User: The target is an HTH cro/C1-type domain-containing protein from Niabella: MLLTGIAIVAKQLREKLGLSQEEVVNDIKIKTDISIHIGRIETAVGNISVSNLSLLCEYYNISLSKFMTKVEEAMKKIKRQK

The starting binder is a nanobody, numbered sequentially along its chain: QVQLVESGGGLVQAGGSLRLSCAASGSDSNILVMGWYRQAPGKQRELVAAIGLSGSTKYADSVKGRFTLSRDNAKNTVYLQMNSLKPEDTAVYYCNVRTSEEYWGQGTQVTVSS

Computed backbone of the complex, before any changes:
């Protein structure tokens, strides 16, 4: 459920900022010239490379360790709802 | 921590213009969203306009076509050009900046007389 946890946390960070998925894609593209498929990440459709995860964390001003801590918290909540 | 310095408010006649500025300092973090909210007496604070890193903007319906938001990323400064001002635009205008956290300015009064 790692990808589901990542999707949950990425969506929470974006929504807290009031940004659309398209706005995040455009912001990262302009800053880095890299296209990160935010929609696929937030629906857990495919893997994310470690380098793209790092870029996403940098964009959101969150360390990779803090991001993954939030991911683990989200994964625990999913388990408890079974 | 982010510090916000607002300027440019004041009194203006209806149909006139004002330009608000807000400079953000004190952070190594990306400033992801900059913008303005306003609050008239007895009303809730409402979004006026917001702008992202790429320059993508959002405007309240009540200000579309009259207000223009821009940002200078080198200076971490956002500008609100307010044209064709109406008495209904009278409010305290608050700079809002978002990184991983949200920051607010002290507010600047804009008063539009008829």
């Amino acid at each position: 459920m790692l990808l589901t946890g990542i999707a949950i946390v990425a969506k929470q960070l974006r929504e807290k900022l009031g940004l659309s998925q398209e706005e995040v894609v455009n912001d990262i593209k302009i800053k880095t010239d890299i296209s990160i498929h935010i929609g696929r990440i937030e629906t857990a459709v495919g893997n994310i490379s470690v380098s793209n995860l790092s870029l996403l964390c940098e964009y959101y001003n969150i360390s990779l360790s803090k991001f993954m801590t939030k991911v683990e918290e989200a994964m625990k909540k999913i388990k408890r709802q079974k | 921590q982010v510090q916000l310095v607002e300027s440019g408010g004041g009194l203006v006649q209806a149909g006139g213009s004002l330009r608000l500025s807000c400079a953000a300092s004190g952070s190594d973090s990306n400033i992801l969203v900059m913008g303005w909210y306003r609050q008239a007496p007895g009303k809730q604070r409402e979004l006026v306009a917001a702008i992202g890193l790429s320059g993508s903007t959002k405007y309240a319906d009540s200000v579309k076509g009259r207000f223009t938001l821009s940002r200078d990323n080198a200076k971490n400064t956002v500008y609100l050009q307010m044209n064709s001002l109406k008495p209904e635009d009278t409010a305290v205008y608050y700079c809002n900046v978002r990184t991983s956290e949200e920051y607010w300015g002290q507010g600047t009064q804009v008063t539009v007389s008829s």

How does it sit on the target?

Model: All structures and binding outcomes here are computed, not measured. In the binder's CDR1, Asn30 hydrogen-bonds to target Lys31, Asn61 and the backbone of Glu58 and Tyr59. Binder Leu32 and Val33 cover the target's Leu17, Leu19, Tyr59 and Tyr60. In CDR2, Leu53 and Ser54 meet target Asp27, while binder Ser56 and Lys58 engage target Glu23. CDR3 reaches target Leu17 and Asn61.

User: Would changing binder Thr99 to Asp weaken binding?

Model: Yes, predicted binding is weaker. This CDR3 threonine only grazes target Leu17 and Asn61, and the variant has no reliable pose to explain the loss.

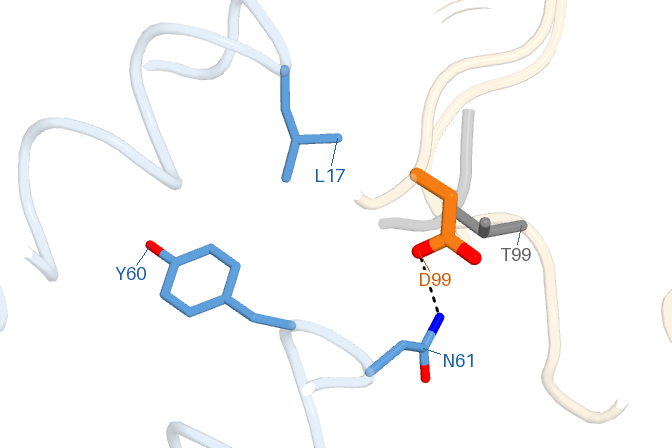
Thr99 to Asp near target Leu17, Tyr60 and Asn61, with the old side chain gray, the new one orange and target residues blue. Throughout, dashed lines are the polar contacts of just the one model drawn; the discussion ignores those that don't recur across predictions.

User: Does the Thr99 to Tyr variant lose affinity?

Model: Yes, predicted affinity falls. With a bulky ring replacing the small threonine, the binder cannot be placed with confidence.

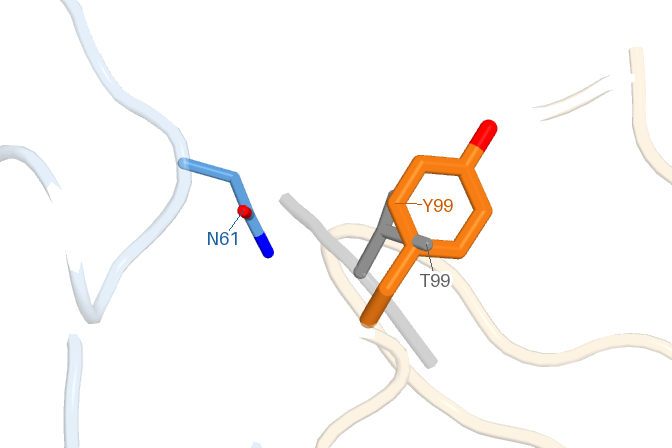
Thr99 to Tyr beside target Asn61.

User: Do Ser56 to Ala and Ser100 to Ala together make a better binder?

Model: No, a poorer one is predicted. Ser56 hydrogen-bonds to target Glu23, and CDR3's Ser100 rests against target Asn61. Both hydroxyls go and the pose becomes uncertain, but neither mutation can be blamed alone.

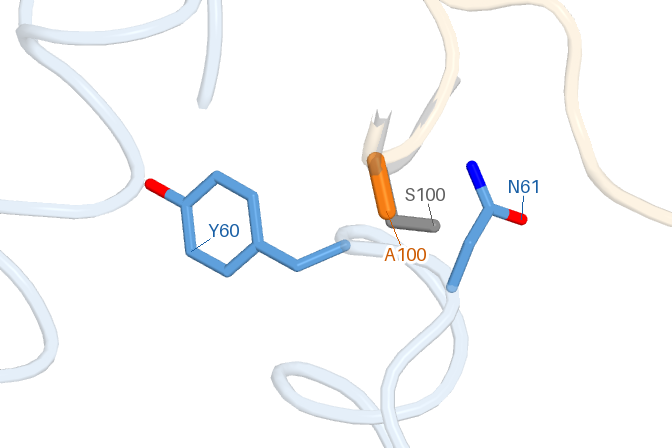
Ser100 to Ala near target Tyr60 and Asn61.

User: Is Arg98 to Asp bad news for binding?

Model: Yes, modelled binding suffers greatly. In CDR3, Arg98 lies against target Leu17 and hydrogen-bonds to its backbone. Aspartate is shorter and cannot donate that bond, which may be why no clear pose emerges.

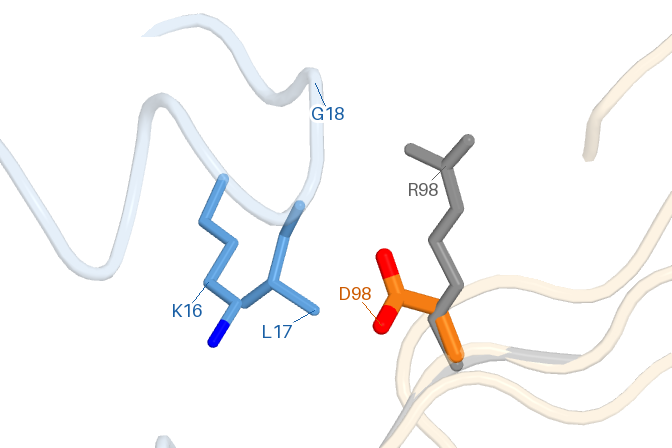
Arg98 to Asp, overlaid on the earlier pose, near target Lys16, Leu17 and Gly18.

User: With Ser29 to Asp, would the binder hold on more firmly?

Model: Yes, far more firmly in the prediction, and this becomes the running best. Either residue at this CDR1 position rests against target Asn61, so the contacts do not explain the gain.

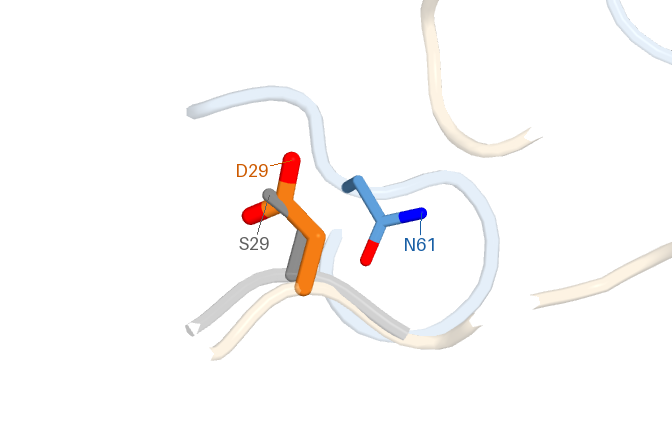
Ser29 to Asp beside target Asn61.

User: Does Ser54 to Arg disrupt association?

Model: Yes, severe disruption is predicted, with no dependable pose. Ser54 hydrogen-bonds to target Asp27 through both backbone and side chain. Arginine offers a complementary charge but is probably too large for that close fit.

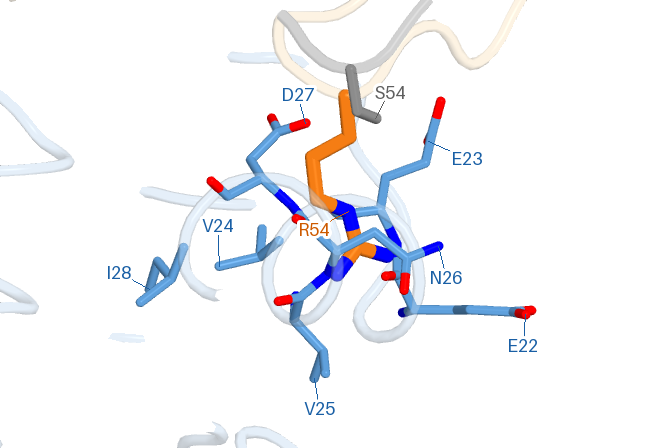
Ser54 to Arg, overlaid on the earlier pose, along target Glu22 through Ile28.

User: Would Thr99 to Ile bind less well than the running best?

Model: Yes, it is expected to bind far less well. Isoleucine gains packing and a backbone hydrogen bond with target Asn61. However, binder Ser56 loses its bond to target Glu23 and binder Ser100 its packing against target Asn61, perhaps outweighing the local gain.

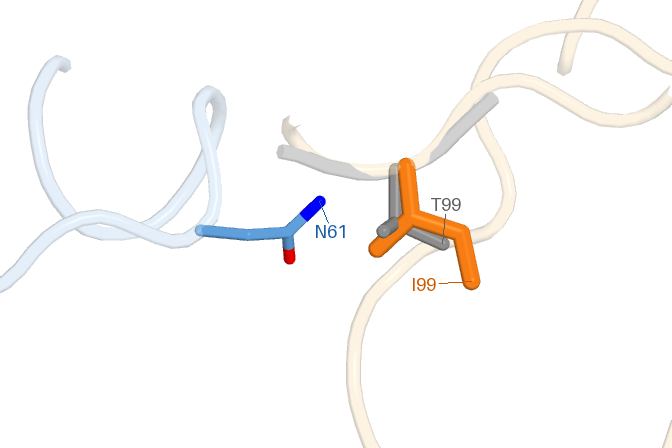
Thr99 to Ile beside target Asn61.

User: Does the Gly52 to Asn variant lose affinity?

Model: No, predicted affinity rises greatly, and Asn52 joins Asp29 in the running best. The CDR2 glycine makes no steady contact, whereas asparagine touches and hydrogen-bonds to target Asp27. Binder Ser54 also gains contact with target Asn26 and Ile30. The amide plausibly gives the target's carboxylate a well-placed extra donor.

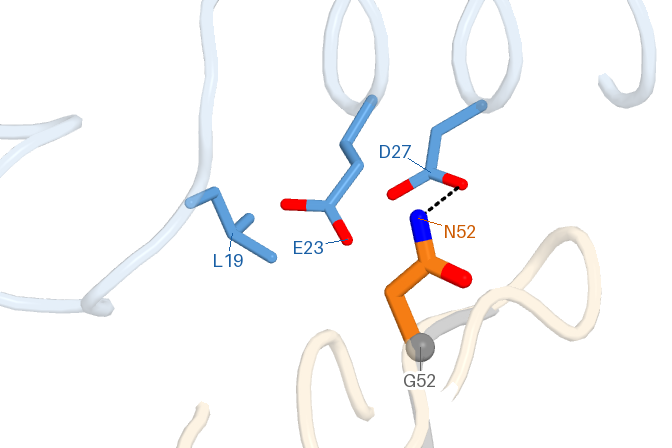
Gly52 to Asn near target Leu19, Glu23 and Asp27.

User: Is the version with Asn30 to Asp and Leu32 to Ile a better binder?

Model: No, it is predicted to be much poorer. Asp30 forms a salt bridge with target Lys31 but loses the bonds to the backbone of target Glu58 and Tyr59, while binder residue 32 loses target Tyr60. The missing amide donor is a possible cause, though this trial does not isolate it.

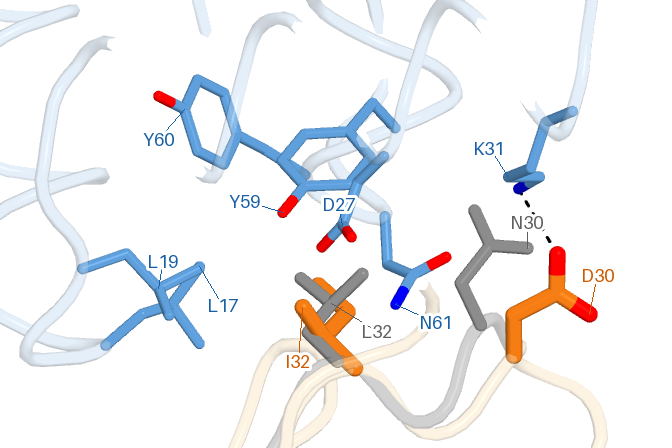
Asn30 to Asp and Leu32 to Ile near target Leu17, Lys31, Tyr59 and Tyr60.

User: Is Thr99 to Val bad news for binding?

Model: Yes, computed binding suffers. Valine settles against target Asn61, but binder Ser54 loses target Ile30. As with isoleucine, closer contact here comes with a loss in CDR2.

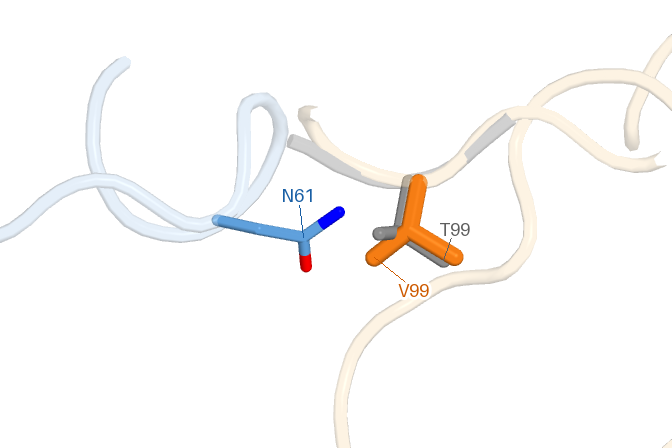
Thr99 to Val beside target Asn61.

User: Would Asn30 to Arg give a firmer hold?

Model: No, the predicted hold is far weaker. Of asparagine's bonds to target Lys31, Glu58, Tyr59 and Asn61, only the one from its own backbone to Asn61 survives, and binder Leu32 loses target Tyr60. The site seems to suit a short, neutral amide that both donates and accepts hydrogen bonds.

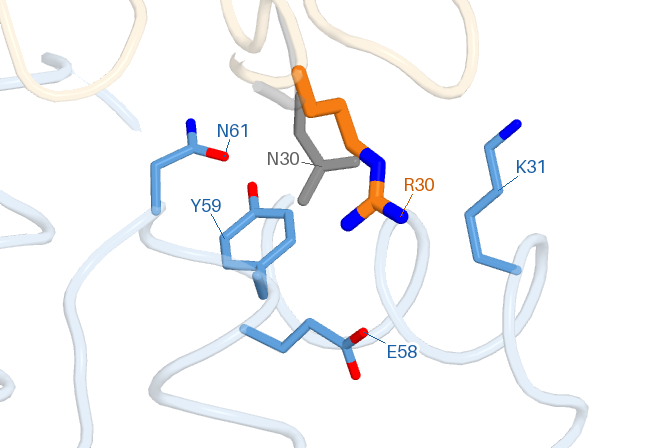
Asn30 to Arg near target Lys31, Glu58, Tyr59 and Asn61.

User: Does Thr99 to Asp disrupt association when made on the present running best?

Model: Yes, modelled association drops sharply. Both residues merely brush target Leu17 and Asn61, so the contacts leave this unexplained.

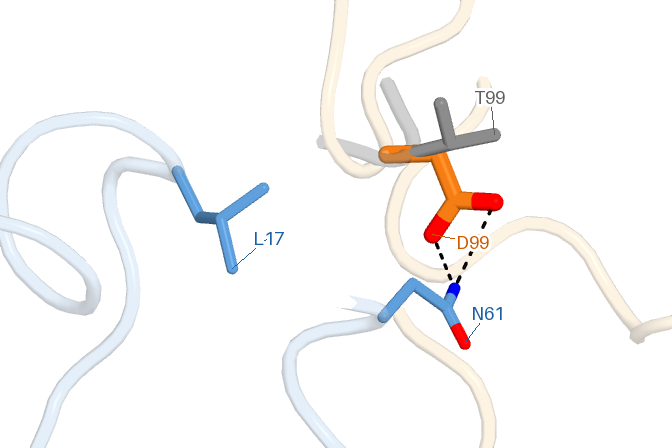
Thr99 to Asp near target Leu17 and Asn61.

User: Would the Arg98 to Glu variant bind less well?

Model: Yes, far less well by prediction, and its pose is uncertain. In this running best, Arg98 only skims target Lys16, Leu17 and Gly18. Since aspartate also fares badly, reversing the charge may be the problem.

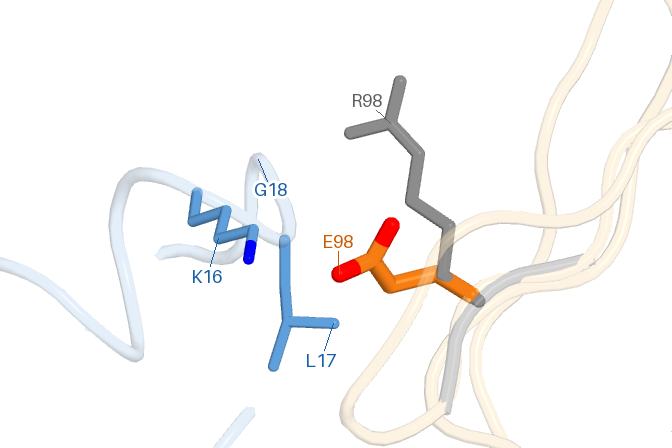
Arg98 to Glu, overlaid on the earlier pose, near target Lys16, Leu17 and Gly18.

User: Does combining Asn30 to Asp with Arg98 to Ala cost affinity?

Model: Yes, a large loss is predicted. Asp30 again trades most of its hydrogen bonds for a salt bridge with target Lys31, and binder Ala98 hardly reaches target Leu17. Binder Asn52 and Ser54 also lose packing against target Asp27 and Asn26, respectively. Either mutation could contribute.

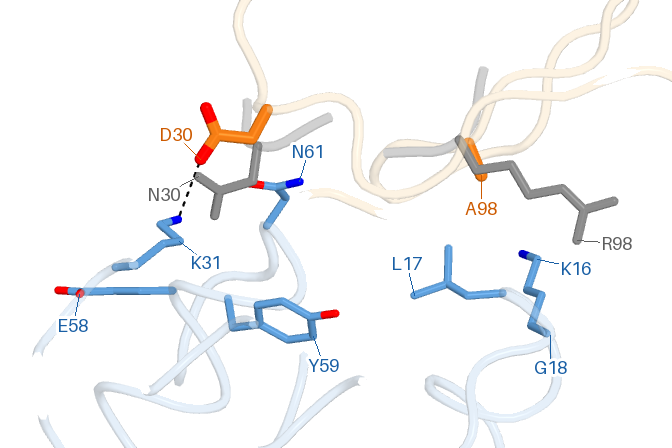
Asn30 to Asp and Arg98 to Ala near target Leu17, Lys31, Glu58 and Tyr59.

User: Do Asp29 to Phe and Asn30 to Tyr improve on the running best?

Model: No, the modelled binder is much poorer. Phe29 still meets target Asn61. Binder Tyr30 keeps contact with target Lys31 and its backbone bond to target Asn61, but the amide's bonds vanish, and binder Leu32 loses target Tyr60. Aromatic bulk seems a poor substitute for that network, although the two mutations are not separated.

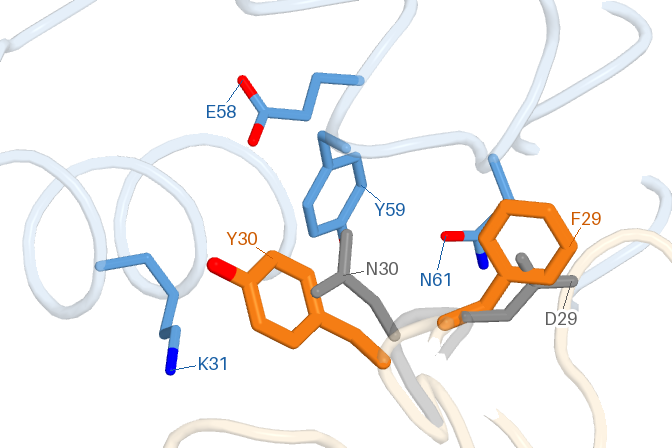
Asp29 to Phe and Asn30 to Tyr near target Lys31, Glu58, Tyr59 and Asn61.

User: Is Leu32 to Ile with Ser100 to Gly bad news?

Model: No, predicted binding rises, and both enter the running best. Ile32 keeps target Leu17 and Tyr59 but loses Tyr60. Where Ser100 makes only glancing contacts, Gly100 forms a backbone hydrogen bond to target Lys16. Binder Leu53 and Thr99 gain backbone bonds to target Asp27 and Asn61, respectively, while binder Ser54 loses target Ile30. Glycine's flexibility may let CDR3 settle closer, but the credit belongs to the pair.

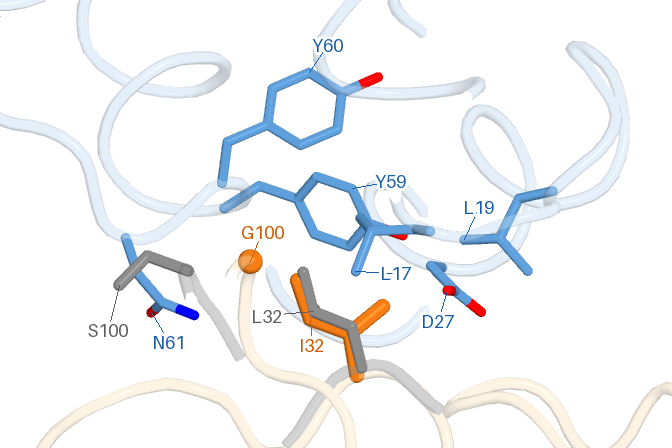
Leu32 to Ile and Ser100 to Gly near target Leu17, Tyr59, Tyr60 and Asn61.

User: With Arg98 to Phe and Gly100 to Gln, would the binder hold more firmly?

Model: No, a far weaker hold is expected, with no trustworthy pose. Phenylalanine cannot reproduce Arg98's bond to the backbone of target Leu17, and glutamine may disfavor the shape that lets Gly100 reach target Lys16.

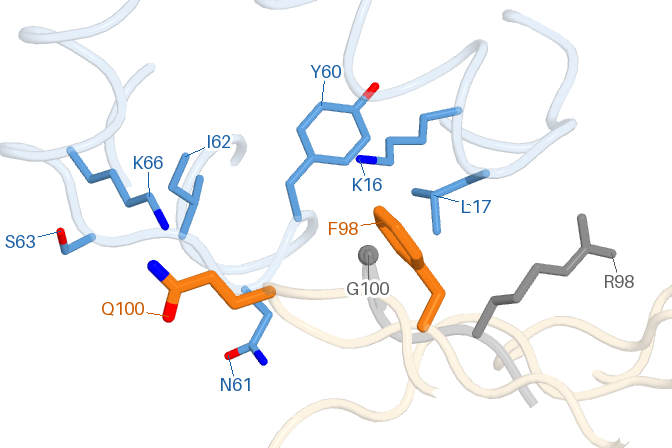
Arg98 to Phe and Gly100 to Gln near target Lys16, Leu17, Tyr60 and Asn61.

User: Does Asn52 to Asp with Arg98 to Leu disrupt association?

Model: Yes, predicted association falls steeply, and the pose is unresolved. Aspartate would put a negative charge beside target Asp27, while leucine's side chain cannot bond to the backbone of target Leu17. Either could be responsible.

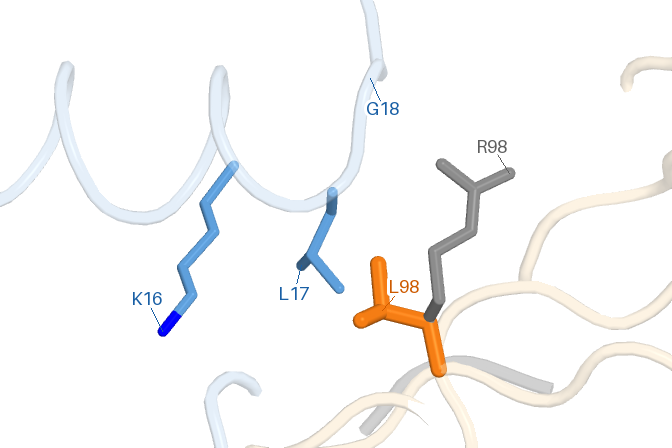
Arg98 to Leu, overlaid on the earlier pose, near target Lys16, Leu17 and Gly18.

User: Which design is best overall?

Model: The one carrying Ser29 to Asp, Leu32 to Ile, Gly52 to Asn and Ser100 to Gly. It is predicted to bind far better than the start, with a confidently modelled interface.

Its sequence is: QVQLVESGGGLVQAGGSLRLSCAASGSDDNIIVMGWYRQAPGKQRELVAAINLSGSTKYADSVKGRFTLSRDNAKNTVYLQMNSLKPEDTAVYYCNVRTGEEYWGQGTQVTVSS

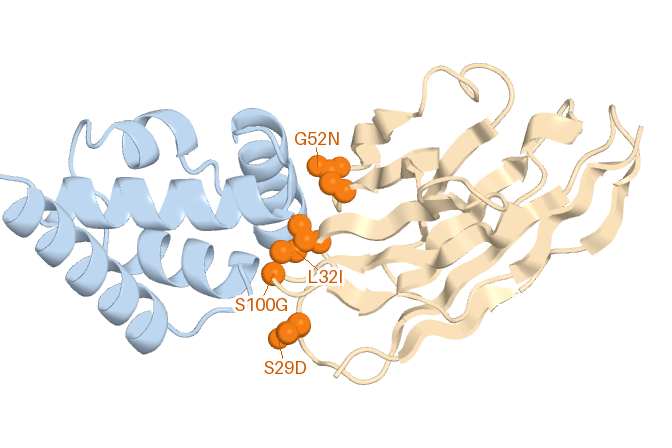
The final complex, with the target pale blue, the binder pale orange and side chains that differ from the start as orange spheres.

User: What does this target want from a binder?

Model: The predictions favor compact hydrogen-bonding side chains: Asn30 for target Lys31, Glu58, Tyr59 and Asn61, and binder Asn52 and Ser54 for target Asp27. They also favor the binder's Asp29, for unclear reasons, its Arg98 beside target Leu17, and its hydrophobic Ile32 paired with flexible Gly100. The best design retains Val33 against target Leu19, and binder Ser56 and Lys58 against target Glu23, though none is tested alone.

On the binder, the predictions argue against acids at 98, bulky residues at 30 or 54, and replacing Thr99 with Asp, Tyr, Ile or Val. They favor keeping an existing hydrogen-bond network over trading it for one new salt bridge or packing contact.